# Fitting a nanobody to an S-adenosylmethionine decarboxylase related protein

The nanobody covers a helical, alanine-rich face of its target, an S-adenosylmethionine decarboxylase related protein from Pseudomonadota. Small nonpolar side chains form shallow patches here, with charged residues along their edges.

Target sequence: MAVPCTTVRAMQGLHLTADLHGCRCAPRWLLDADALGRACLDAVRAAGLQAVGRLFHSFPATAHGPGGVTATVLLAESHLCIHTWPERRAVTLDVYVCNFGADHSAQAHALMDALLALFEPAGVQRHALRRGAPLVPGDGRHDAADLPHDPFPA

Starting nanobody: DVQLVESGGGLVQPGGSLRLSCAASGFTLRNYIVGWFRQAPGKEREFIGAILRSSDEAYYAISERGRFTISRDNSKNTLYLQMNSLRPEDTAVYYCAALVILPDPDELAKFEWYWGQGTLVTVSS

Predicted starting complex, target first:
């Protein structure tokens, strides 16, 4: 029987995001869904996470340039998602681990950094958010960096 | 000649401390995710923690919370593992490792941990 994340105790889920700019990687990592998808699966394995599903999709070329790739790898405890913009040499990606039952935060950080090594960006904007925390009595202070308007203030 | 060479292992009493070193040559540690693993007799290799390429911040597997500290000295191209409050169950071969991307004709890229030779830590009376 699966235990829902919210019924056992506070989840300490970690959701990492990154916006990559000026990627100097080989063009295949921005253009080729199959190549990128296989590299993502291998990075997941090397980071010590378990993939349980995948979907990789190439967009067709347009008047503005070649199409990018959108990709998802489902993990045993959440996901990796990537989207590329080859015409801008840009990538957005996120890694989420819910940490139910076991803490995979170190593996999530390793996976993110491995993918950054693959894309070789000139610039990166990153965020880390805590997910799934219950509201605590009194002061429900949030650790999320990008929630300036909390509808349930402490 | 790419090498990772661990040192500092040995026999230590329970409750003691030990600092392991991992000297890298032939490449710059700062450019790789680097970390420590261990393998106790009869068990699979276990991840301890790692330092990212982009910062000096270390991330640890939950099982060794608070007792172990990973650090990197970029000027010496050396990774360290400080182990405190050692217990007999910490007896293992300790490995330094760097995460590399290797060419693979069938997969076009392959992520592998490049391992040192290991250093033995024995915790016993």
């Amino acid at each position: 029987m699966a235990v829902p994340c919210t019924t056992v105790r506070a989840m300490q889920g970690l959701h990492l995001t990154a916006d990559l700019h000026g990627c100097r990687c080989a063009p295949r990592w921005l253009l080729d869904a199959d190549a990128l998808g296989r590299a993502c699966l291998d990075a997941v394995r090397a980071a010590g996470l378990q993939a349980v599903g995948r979907l990789f999709h190439s967009f067709p070329a347009t008047a503005h340039g070649p199409g990018g790739v959108t990709a998802t790898v489902l993990l045993a405890e959440s996901h990796l998602c990537i989207h590329t913009w080859p015409e801008r040499r840009a990538v957005t990606l996120d890694v989420y681990v819910c940490n139910f039952g076991a803490d995979h935060s170190a593996q999530a950080h390793a996976l993110m950094d491995a993918l950054l090594a693959l894309f070789e960006p000139a610039g990166v904007q990153r965020h880390a958010l805590r997910r799934g925390a219950p509201l605590v009595p009194g002061d429900g202070r949030h650790d999320a960096a990008d929630l300036p308007h909390d509808p349930f203030p402490a | 000649d790419v090498q990772l060479v661990e040192s500092g292992g040995g026999l230590v009493q329970p409750g003691g401390s030990l600092r392991l070193s991992c000297a890298a040559s032939g490449f710059t540690l700062r450019n790789y995710i680097v970390g420590w693993f261990r393998q106790a007799p009869g068990k699979e290799r276990e991840f301890i923690g790692a330092i990212l390429r982009s910062s000096d911040e270390a991330y640890y597997a939950i099982s060794e919370r608070g007792r172990f500290t990973i650090s990197r000295d970029n000027s010496k191209n050396t990774l360290y593992l400080q182990m405190n409050s050692l217990r007999p169950e910490d007896t293992a071969v300790y490995y330094c490792a760097a995460l590399v991307i290797l060419p693979d004709p069938d997969e076009l890229a392959k992520f592998e941990w490049y391992w040192g030779q290991g250093t033995l830590v024995t915790v016993s009376s």

The structures and effects on binding all come from a structure prediction model, so they are plausible estimates rather than measurements. Numbering is sequential along each chain and follows no antibody scheme. Each candidate is made from, and compared with, the best design so far, called the incumbent.

## CDR2 and CDR3 on the helical face

Q: What happens when the nanobody receives Arg53Trp in CDR2 and Phe111Leu in CDR3?

A: Predicted binding is much weaker. In the incumbent, Arg53 forms a salt bridge and hydrogen bonds with target Asp113, while Phe111 nestles among target Ala39, Asp42, Ala43, Ala114 and Leu118. Tryptophan removes the charge and leucine removes the ring. The model cannot place this candidate reliably, and either loss could be responsible.

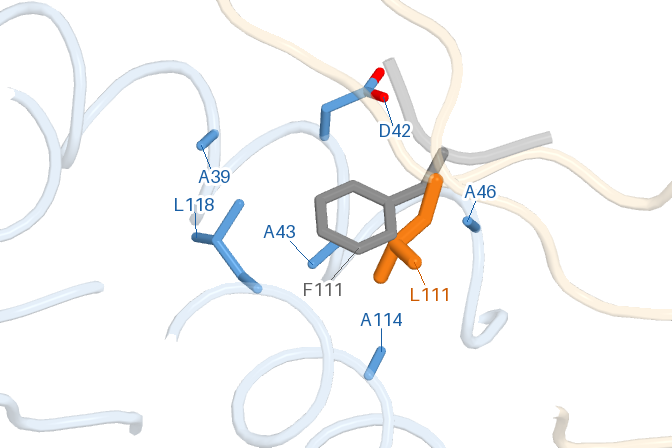
Phe111Leu is overlaid on the incumbent's pose, with the old side chain gray, the new one orange, and target residues including Ala39, Ala114 and Leu118 blue. Here and below, any dashes link polar atoms that lie close in one sampled model; the text goes by what most predictions agree on, which may be fewer bonds.

Q: How does Leu52Phe, in CDR2, fare on its own?

A: It is strongly disfavored by the calculation. The nanobody's Leu52 rests against target His109 and Asp113, and with phenylalanine no dependable binding geometry emerges. Both side chains are nonpolar, so the trouble is probably the ring's size or flat shape.

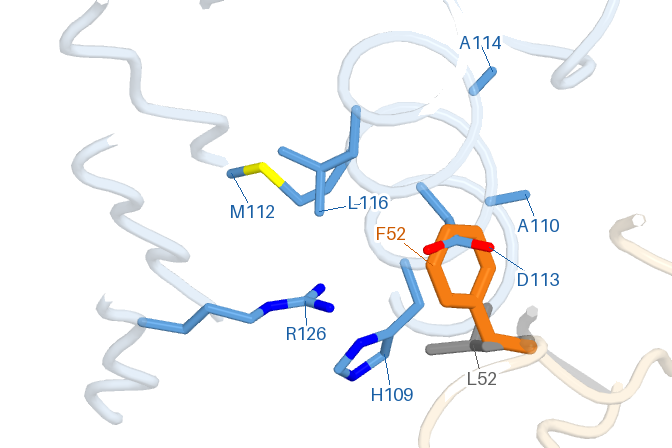
Leu52Phe is overlaid on the incumbent's pose near target His109, Asp113 and Arg126.

Q: What about Ile101Leu together with Phe111Leu, both in CDR3?

A: This candidate is far less likely to bind, by the model. The incumbent's Ile101 touches target Ala117 and Leu118, adjoining the patch under Phe111. The leucines keep both positions hydrophobic but alter their contours, which may spoil the fit. Their contacts are uncertain, and their effects cannot be separated.

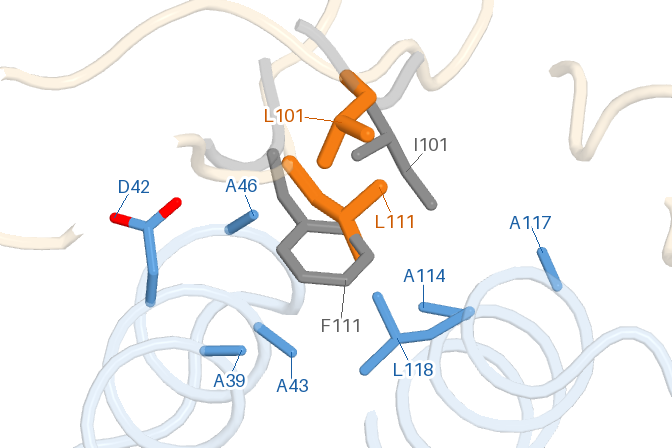
Ile101Leu and Phe111Leu are superimposed on the incumbent's pose beside target Ala114, Ala117 and Leu118.

Q: Does Asp106Glu in CDR3 make a difference?

A: It is predicted to weaken binding. The nanobody's Asp106 has no lasting contact with the target, and glutamate adds only a methylene group while keeping the charge. Even so, the candidate's placement becomes unreliable. The contacts do not explain why.

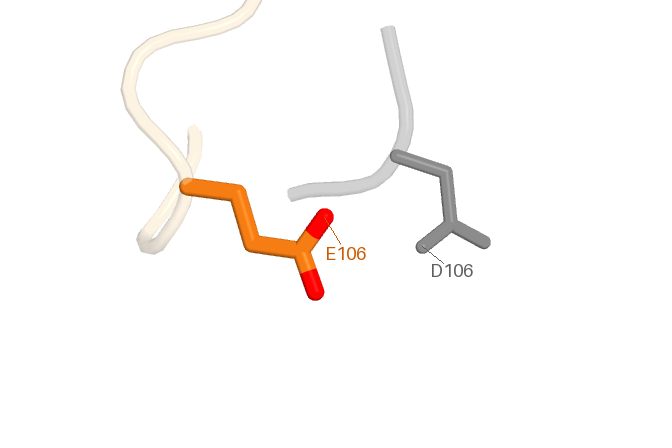
Asp106Glu is overlaid on the incumbent's pose, with no target residue near enough to draw.

Q: What follows from pairing Tyr59Arg in CDR2 with Phe111Tyr in CDR3?

A: The calculation heavily disfavors the pair. The nanobody's Tyr59 lies against target Ala106 and His109, and arginine replaces its ring with a flexible, charged chain. Tyrosine at 111 would bring a hydroxyl into a largely nonpolar patch. Either could explain why no convincing complex is predicted.

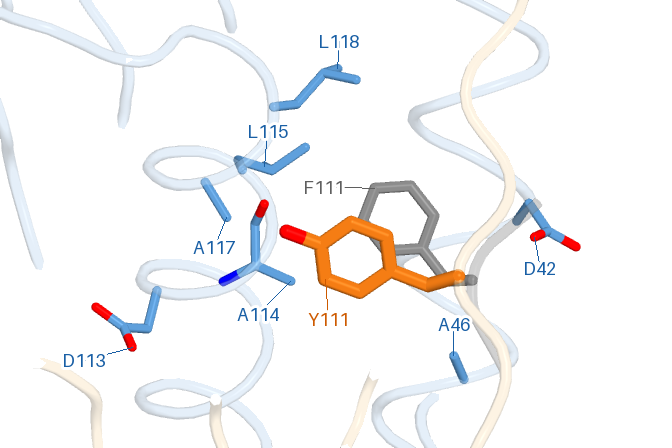
Phe111Tyr is laid onto the incumbent's pose near target Asp42, Ala114 and Leu118.

Q: How do Ser54Asp in CDR2 and Ile101Val in CDR3 perform together?

A: Predicted binding is far weaker. The incumbent's Ser54 hydrogen-bonds to target Arg126, which an aspartate might attract, although nearby target Asp113 could repel it. Valine shortens the side chain facing target Ala117 and Leu118. The new arrangement is too uncertain to show what either mutation does.

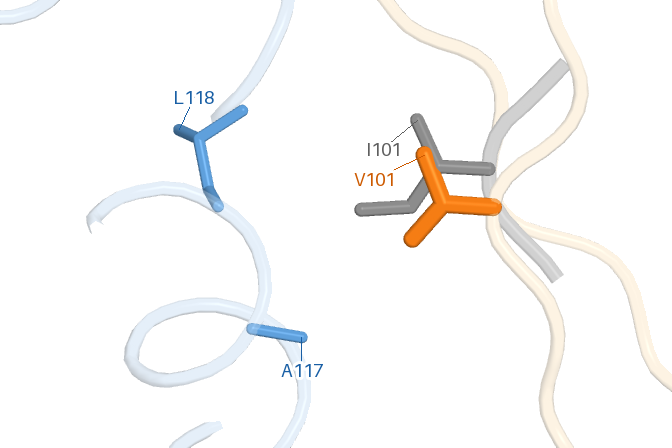
Ile101Val is shown beside target Ala117 and Leu118.

Q: What does Phe111Arg in CDR3 do alone?

A: It is predicted to weaken binding greatly. The nanobody's Phe111 bridges the target helices carrying Ala39 and Ala114, while its backbone hydrogen-bonds to target Asp42 and Arg45. With arginine, the model finds no trustworthy placement. A charged group is presumably a poor substitute for a ring among these alanines, even with an aspartate close by.

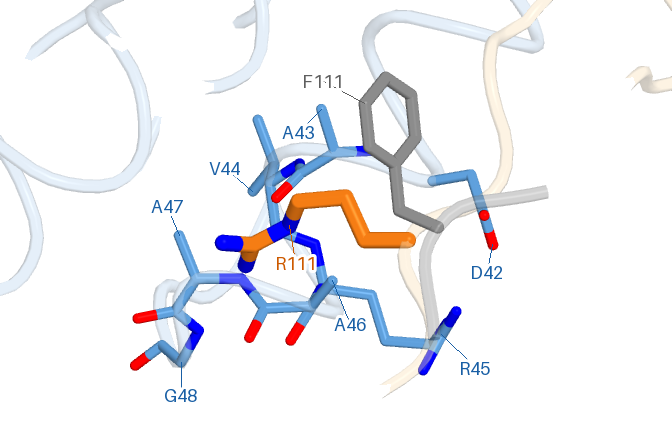
Phe111Arg is overlaid on the incumbent's pose along the target stretch from Asp42 to Gly48.

Q: Where do Leu52Tyr in CDR2 and Leu108Met in CDR3 leave the design?

A: By the model, it is much less likely to bind. The incumbent's Leu52 meets target His109 and Asp113, and its Leu108 meets target Ala35, but neither replacement can be placed with confidence. Tyrosine may share the poor fit suspected for phenylalanine at 52, though methionine could also contribute. The starting nanobody remains the incumbent.

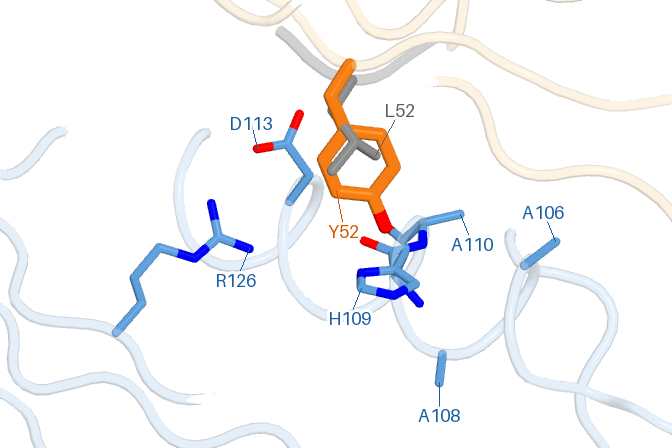
Leu52Tyr is superimposed on the incumbent's pose near target His109, Asp113 and Arg126.

## The middle of CDR3 and the Asp113 patch

Q: What is the effect of Glu107Gly in CDR3?

A: Predicted binding is stronger, and this candidate becomes the incumbent. The nanobody's Glu107 has no consistent partner on the target, whereas Gly107 makes a backbone hydrogen bond to target Arg28. Glycine allows backbone angles that most residues resist, so it may let the loop turn toward that arginine.

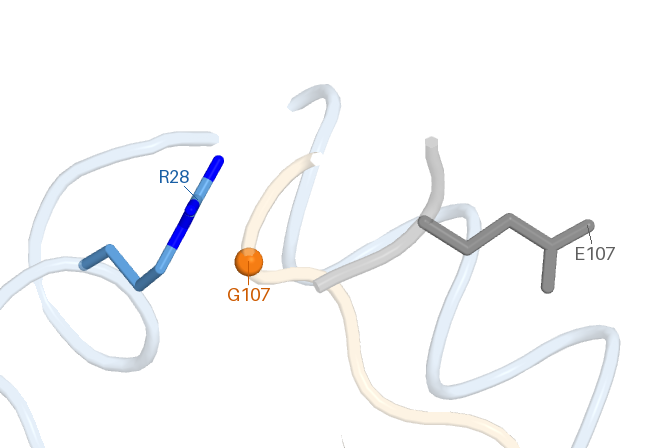
Glu107Gly is shown near target Arg28, with the earlier nanobody laid onto the candidate's pose.

Q: With Gly107 in place, how does Arg53Tyr in CDR2 fare?

A: The mutation is sharply disfavored by the calculation. In this incumbent, Arg53 lies along target Asp113 and Ala117 and makes a backbone hydrogen bond to Asp113. Tyrosine leaves the bound arrangement in doubt. A stiff, neutral ring probably cannot reproduce arginine's fit beside an acidic residue.

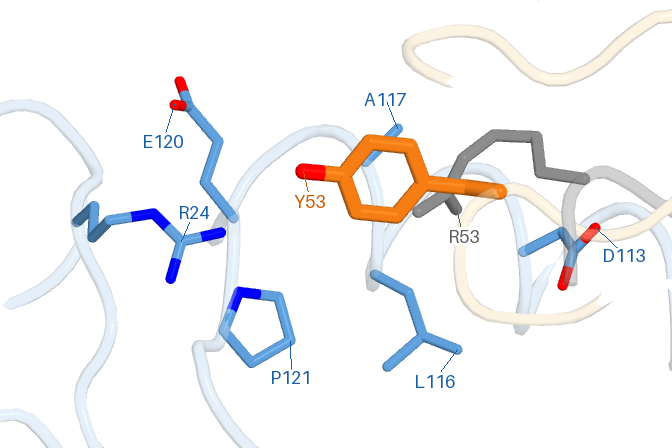
Arg53Tyr is shown among target residues including Asp113, Ala117 and Glu120.

Q: What comes of the neighboring CDR3 mutations Asp106Gly and Gly107Asn?

A: Predicted binding is about the same, so the incumbent keeps Asp106 and Gly107. Gly106 gives up a faint contact with target Arg28, while Asn107 preserves the backbone hydrogen bond to it. Asparagine also tolerates unusual backbone angles, which fits the idea that loop shape matters at 107.

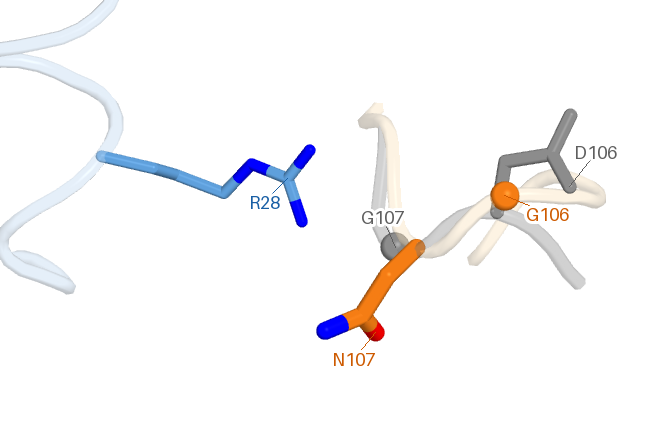
Asp106Gly and Gly107Asn are shown with target Arg28.

Q: How does the model respond to Pro103Leu and Leu108Phe, also in CDR3?

A: They are predicted to strengthen binding greatly, and both are carried forward. The nanobody's Pro103 has no stable target contact, but Leu103 reaches target Trp29. Phe108 covers target Ala35 and Arg38, as leucine does, with a broader face that may suit alanine's methyl group and arginine's long side chain. Added nonpolar packing is a plausible reason, but neither mutation can take the credit alone.

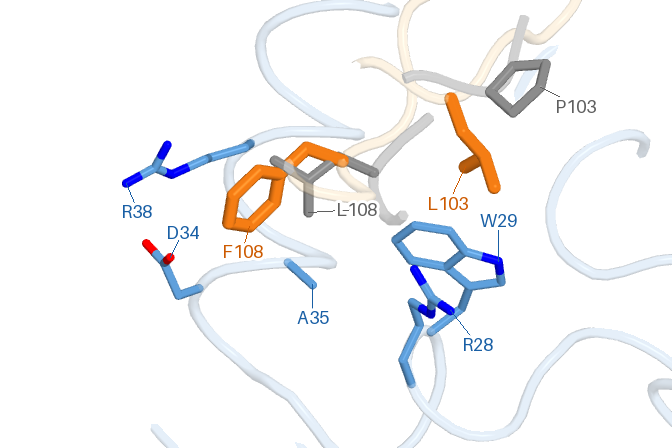
Pro103Leu and Leu108Phe are shown near target Trp29, Ala35 and Arg38.

## Around the helix bearing Asp113 and Leu118

Q: What do Ile33Val in CDR1 and Ser54Leu in CDR2 do together?

A: The calculation has no clear preference, and the incumbent stays. The nanobody's Ile33 touches target Ala110, Asp113 and Ala114, whereas the shorter valine reaches only Asp113. Leu54 loses serine's hydrogen bonds to target Asp113 and Arg126, and the salt bridge from nanobody Arg53 to Asp113 also disappears. The contacts do not explain why these losses cost so little.

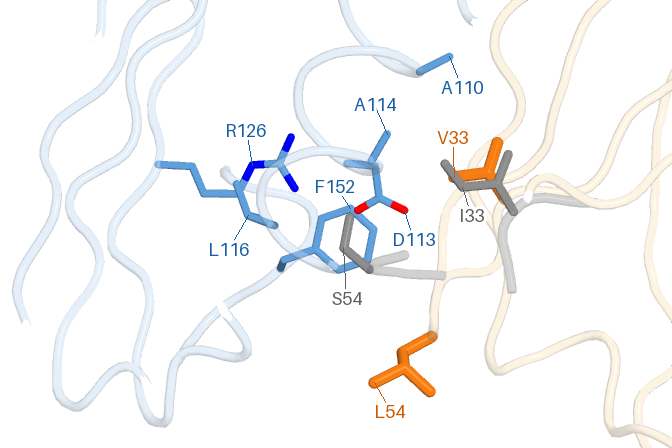
Ile33Val and Ser54Leu are shown with target Ala110, Asp113, Ala114 and Arg126.

Q: What about Tyr59Lys in CDR2 combined with Phe111His in CDR3?

A: The candidate is far less likely to bind, according to the model, and has no reliable placement. Lysine removes the ring resting on target Ala106 and His109. Histidine offers a smaller, more polar ring to the patch around target Ala43 and Leu118. The result resembles the other replacements of nanobody Phe111, although the lysine may share the blame.

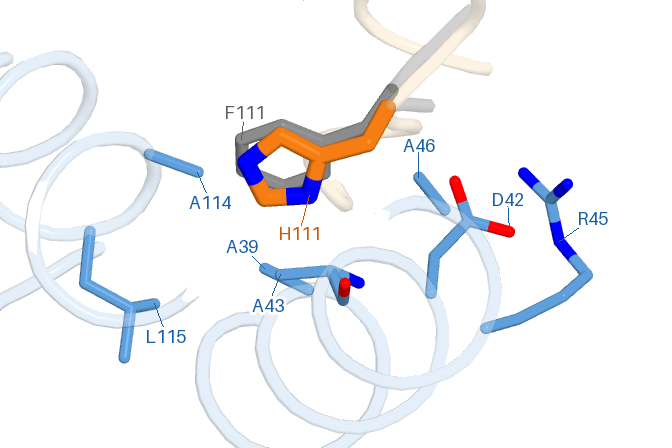
Phe111His is laid onto the incumbent's pose near target Ala39, Asp42, Ala43 and Ala114.

Q: How does Ile101Val in CDR3 fare by itself?

A: Predicted binding is weaker. The nanobody's Ile101 sits against target Ala117 and Leu118, while valine only grazes Leu118. Valine keeps the branching and nonpolar character but is a carbon shorter, so reach appears to matter here.

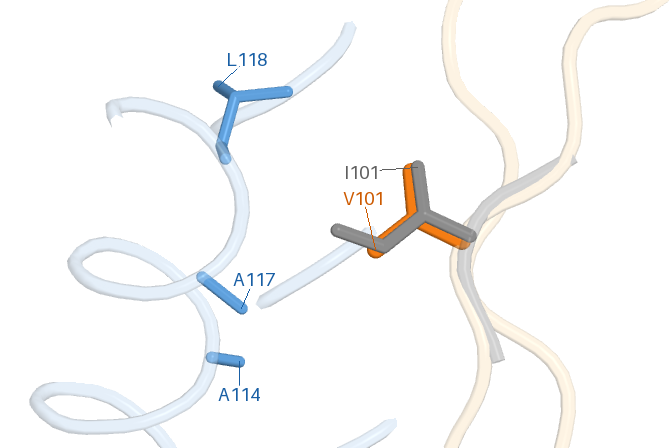
Ile101Val is shown facing target Ala114, Ala117 and Leu118.

Q: What happens when Ser54Leu in CDR2 is paired with Leu103Ile in CDR3?

A: The pair is favored by the calculation, and both mutations enter the incumbent. Leu54 again gives up serine's hydrogen bonds to target Asp113 and Arg126 without gaining a steady contact. Ile103 only brushes target Trp29, where leucine packs more fully. The contacts therefore do not account for the gain, and the contribution of each mutation is unknown.

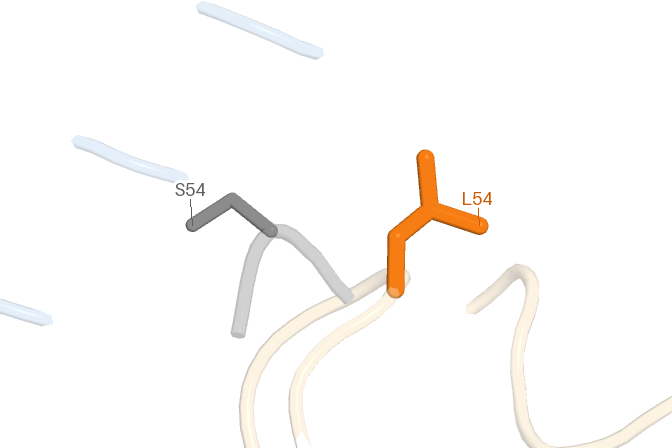
Ser54Leu is shown with the earlier nanobody laid onto the candidate's pose and no target residue near enough to draw.

Q: What is the effect of Arg53Lys in CDR2?

A: Predicted binding is much weaker. Lysine keeps the backbone hydrogen bond to target Asp113 but loses arginine's salt bridge and its packing against Asp113 and Ala117. Elsewhere, nanobody Ile33 loses contact with target Ala110, and framework Phe47 with target Gln107. Positive charge alone seems insufficient, and arginine's length and flat guanidinium group may help seat the wider interface.

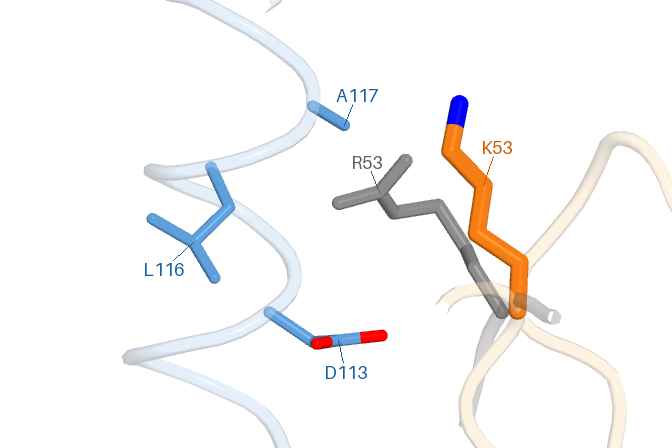
Arg53Lys is shown beside target Asp113, Leu116 and Ala117.

## The whole interface

The best design carries Ser54Leu, Pro103Ile, Glu107Gly and Leu108Phe relative to the start. Its predicted binding is much stronger, and its interface is modelled with confidence.

Final nanobody: DVQLVESGGGLVQPGGSLRLSCAASGFTLRNYIVGWFRQAPGKEREFIGAILRLSDEAYYAISERGRFTISRDNSKNTLYLQMNSLRPEDTAVYYCAALVILIDPDGFAKFEWYWGQGTLVTVSS

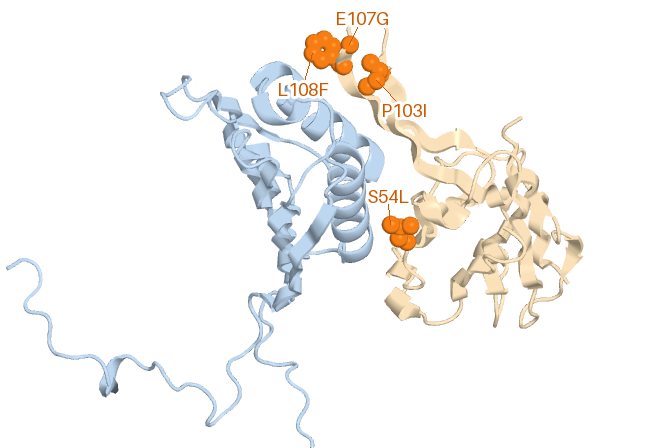
The final complex shows the target in pale blue and the nanobody in pale orange, with side chains that differ from the start as orange spheres.

The predictions favor a binder that covers the target's alanine-rich helices with closely fitting nonpolar side chains. Nanobody Phe111 spans the helices, Ile101 reaches target Ala117 and Leu118, and Leu52 fits against target His109 and Asp113. Beside target Asp113, they favor arginine specifically at nanobody position 53. The nanobody's Ile33 and Tyr59 add packing, though neither is tested alone.

In the middle of CDR3, the predictions favor a residue at 107, such as glycine, whose backbone can bond to target Arg28. They also favor phenylalanine at 108, over target Ala35 and Arg38, in combination with a branched nonpolar residue at 103. Hydrogen bonds from nanobody position 54 appear dispensable.

By the model, the changes to avoid in the nanobody are an aromatic ring at 52, a ring or lysine at 53, a shorter side chain at 101, glutamate at 106 and arginine at 111. Leucine, tyrosine and histidine at 111 appear only alongside other mutations, but each of those candidates is strongly disfavored, so phenylalanine remains the predicted choice there.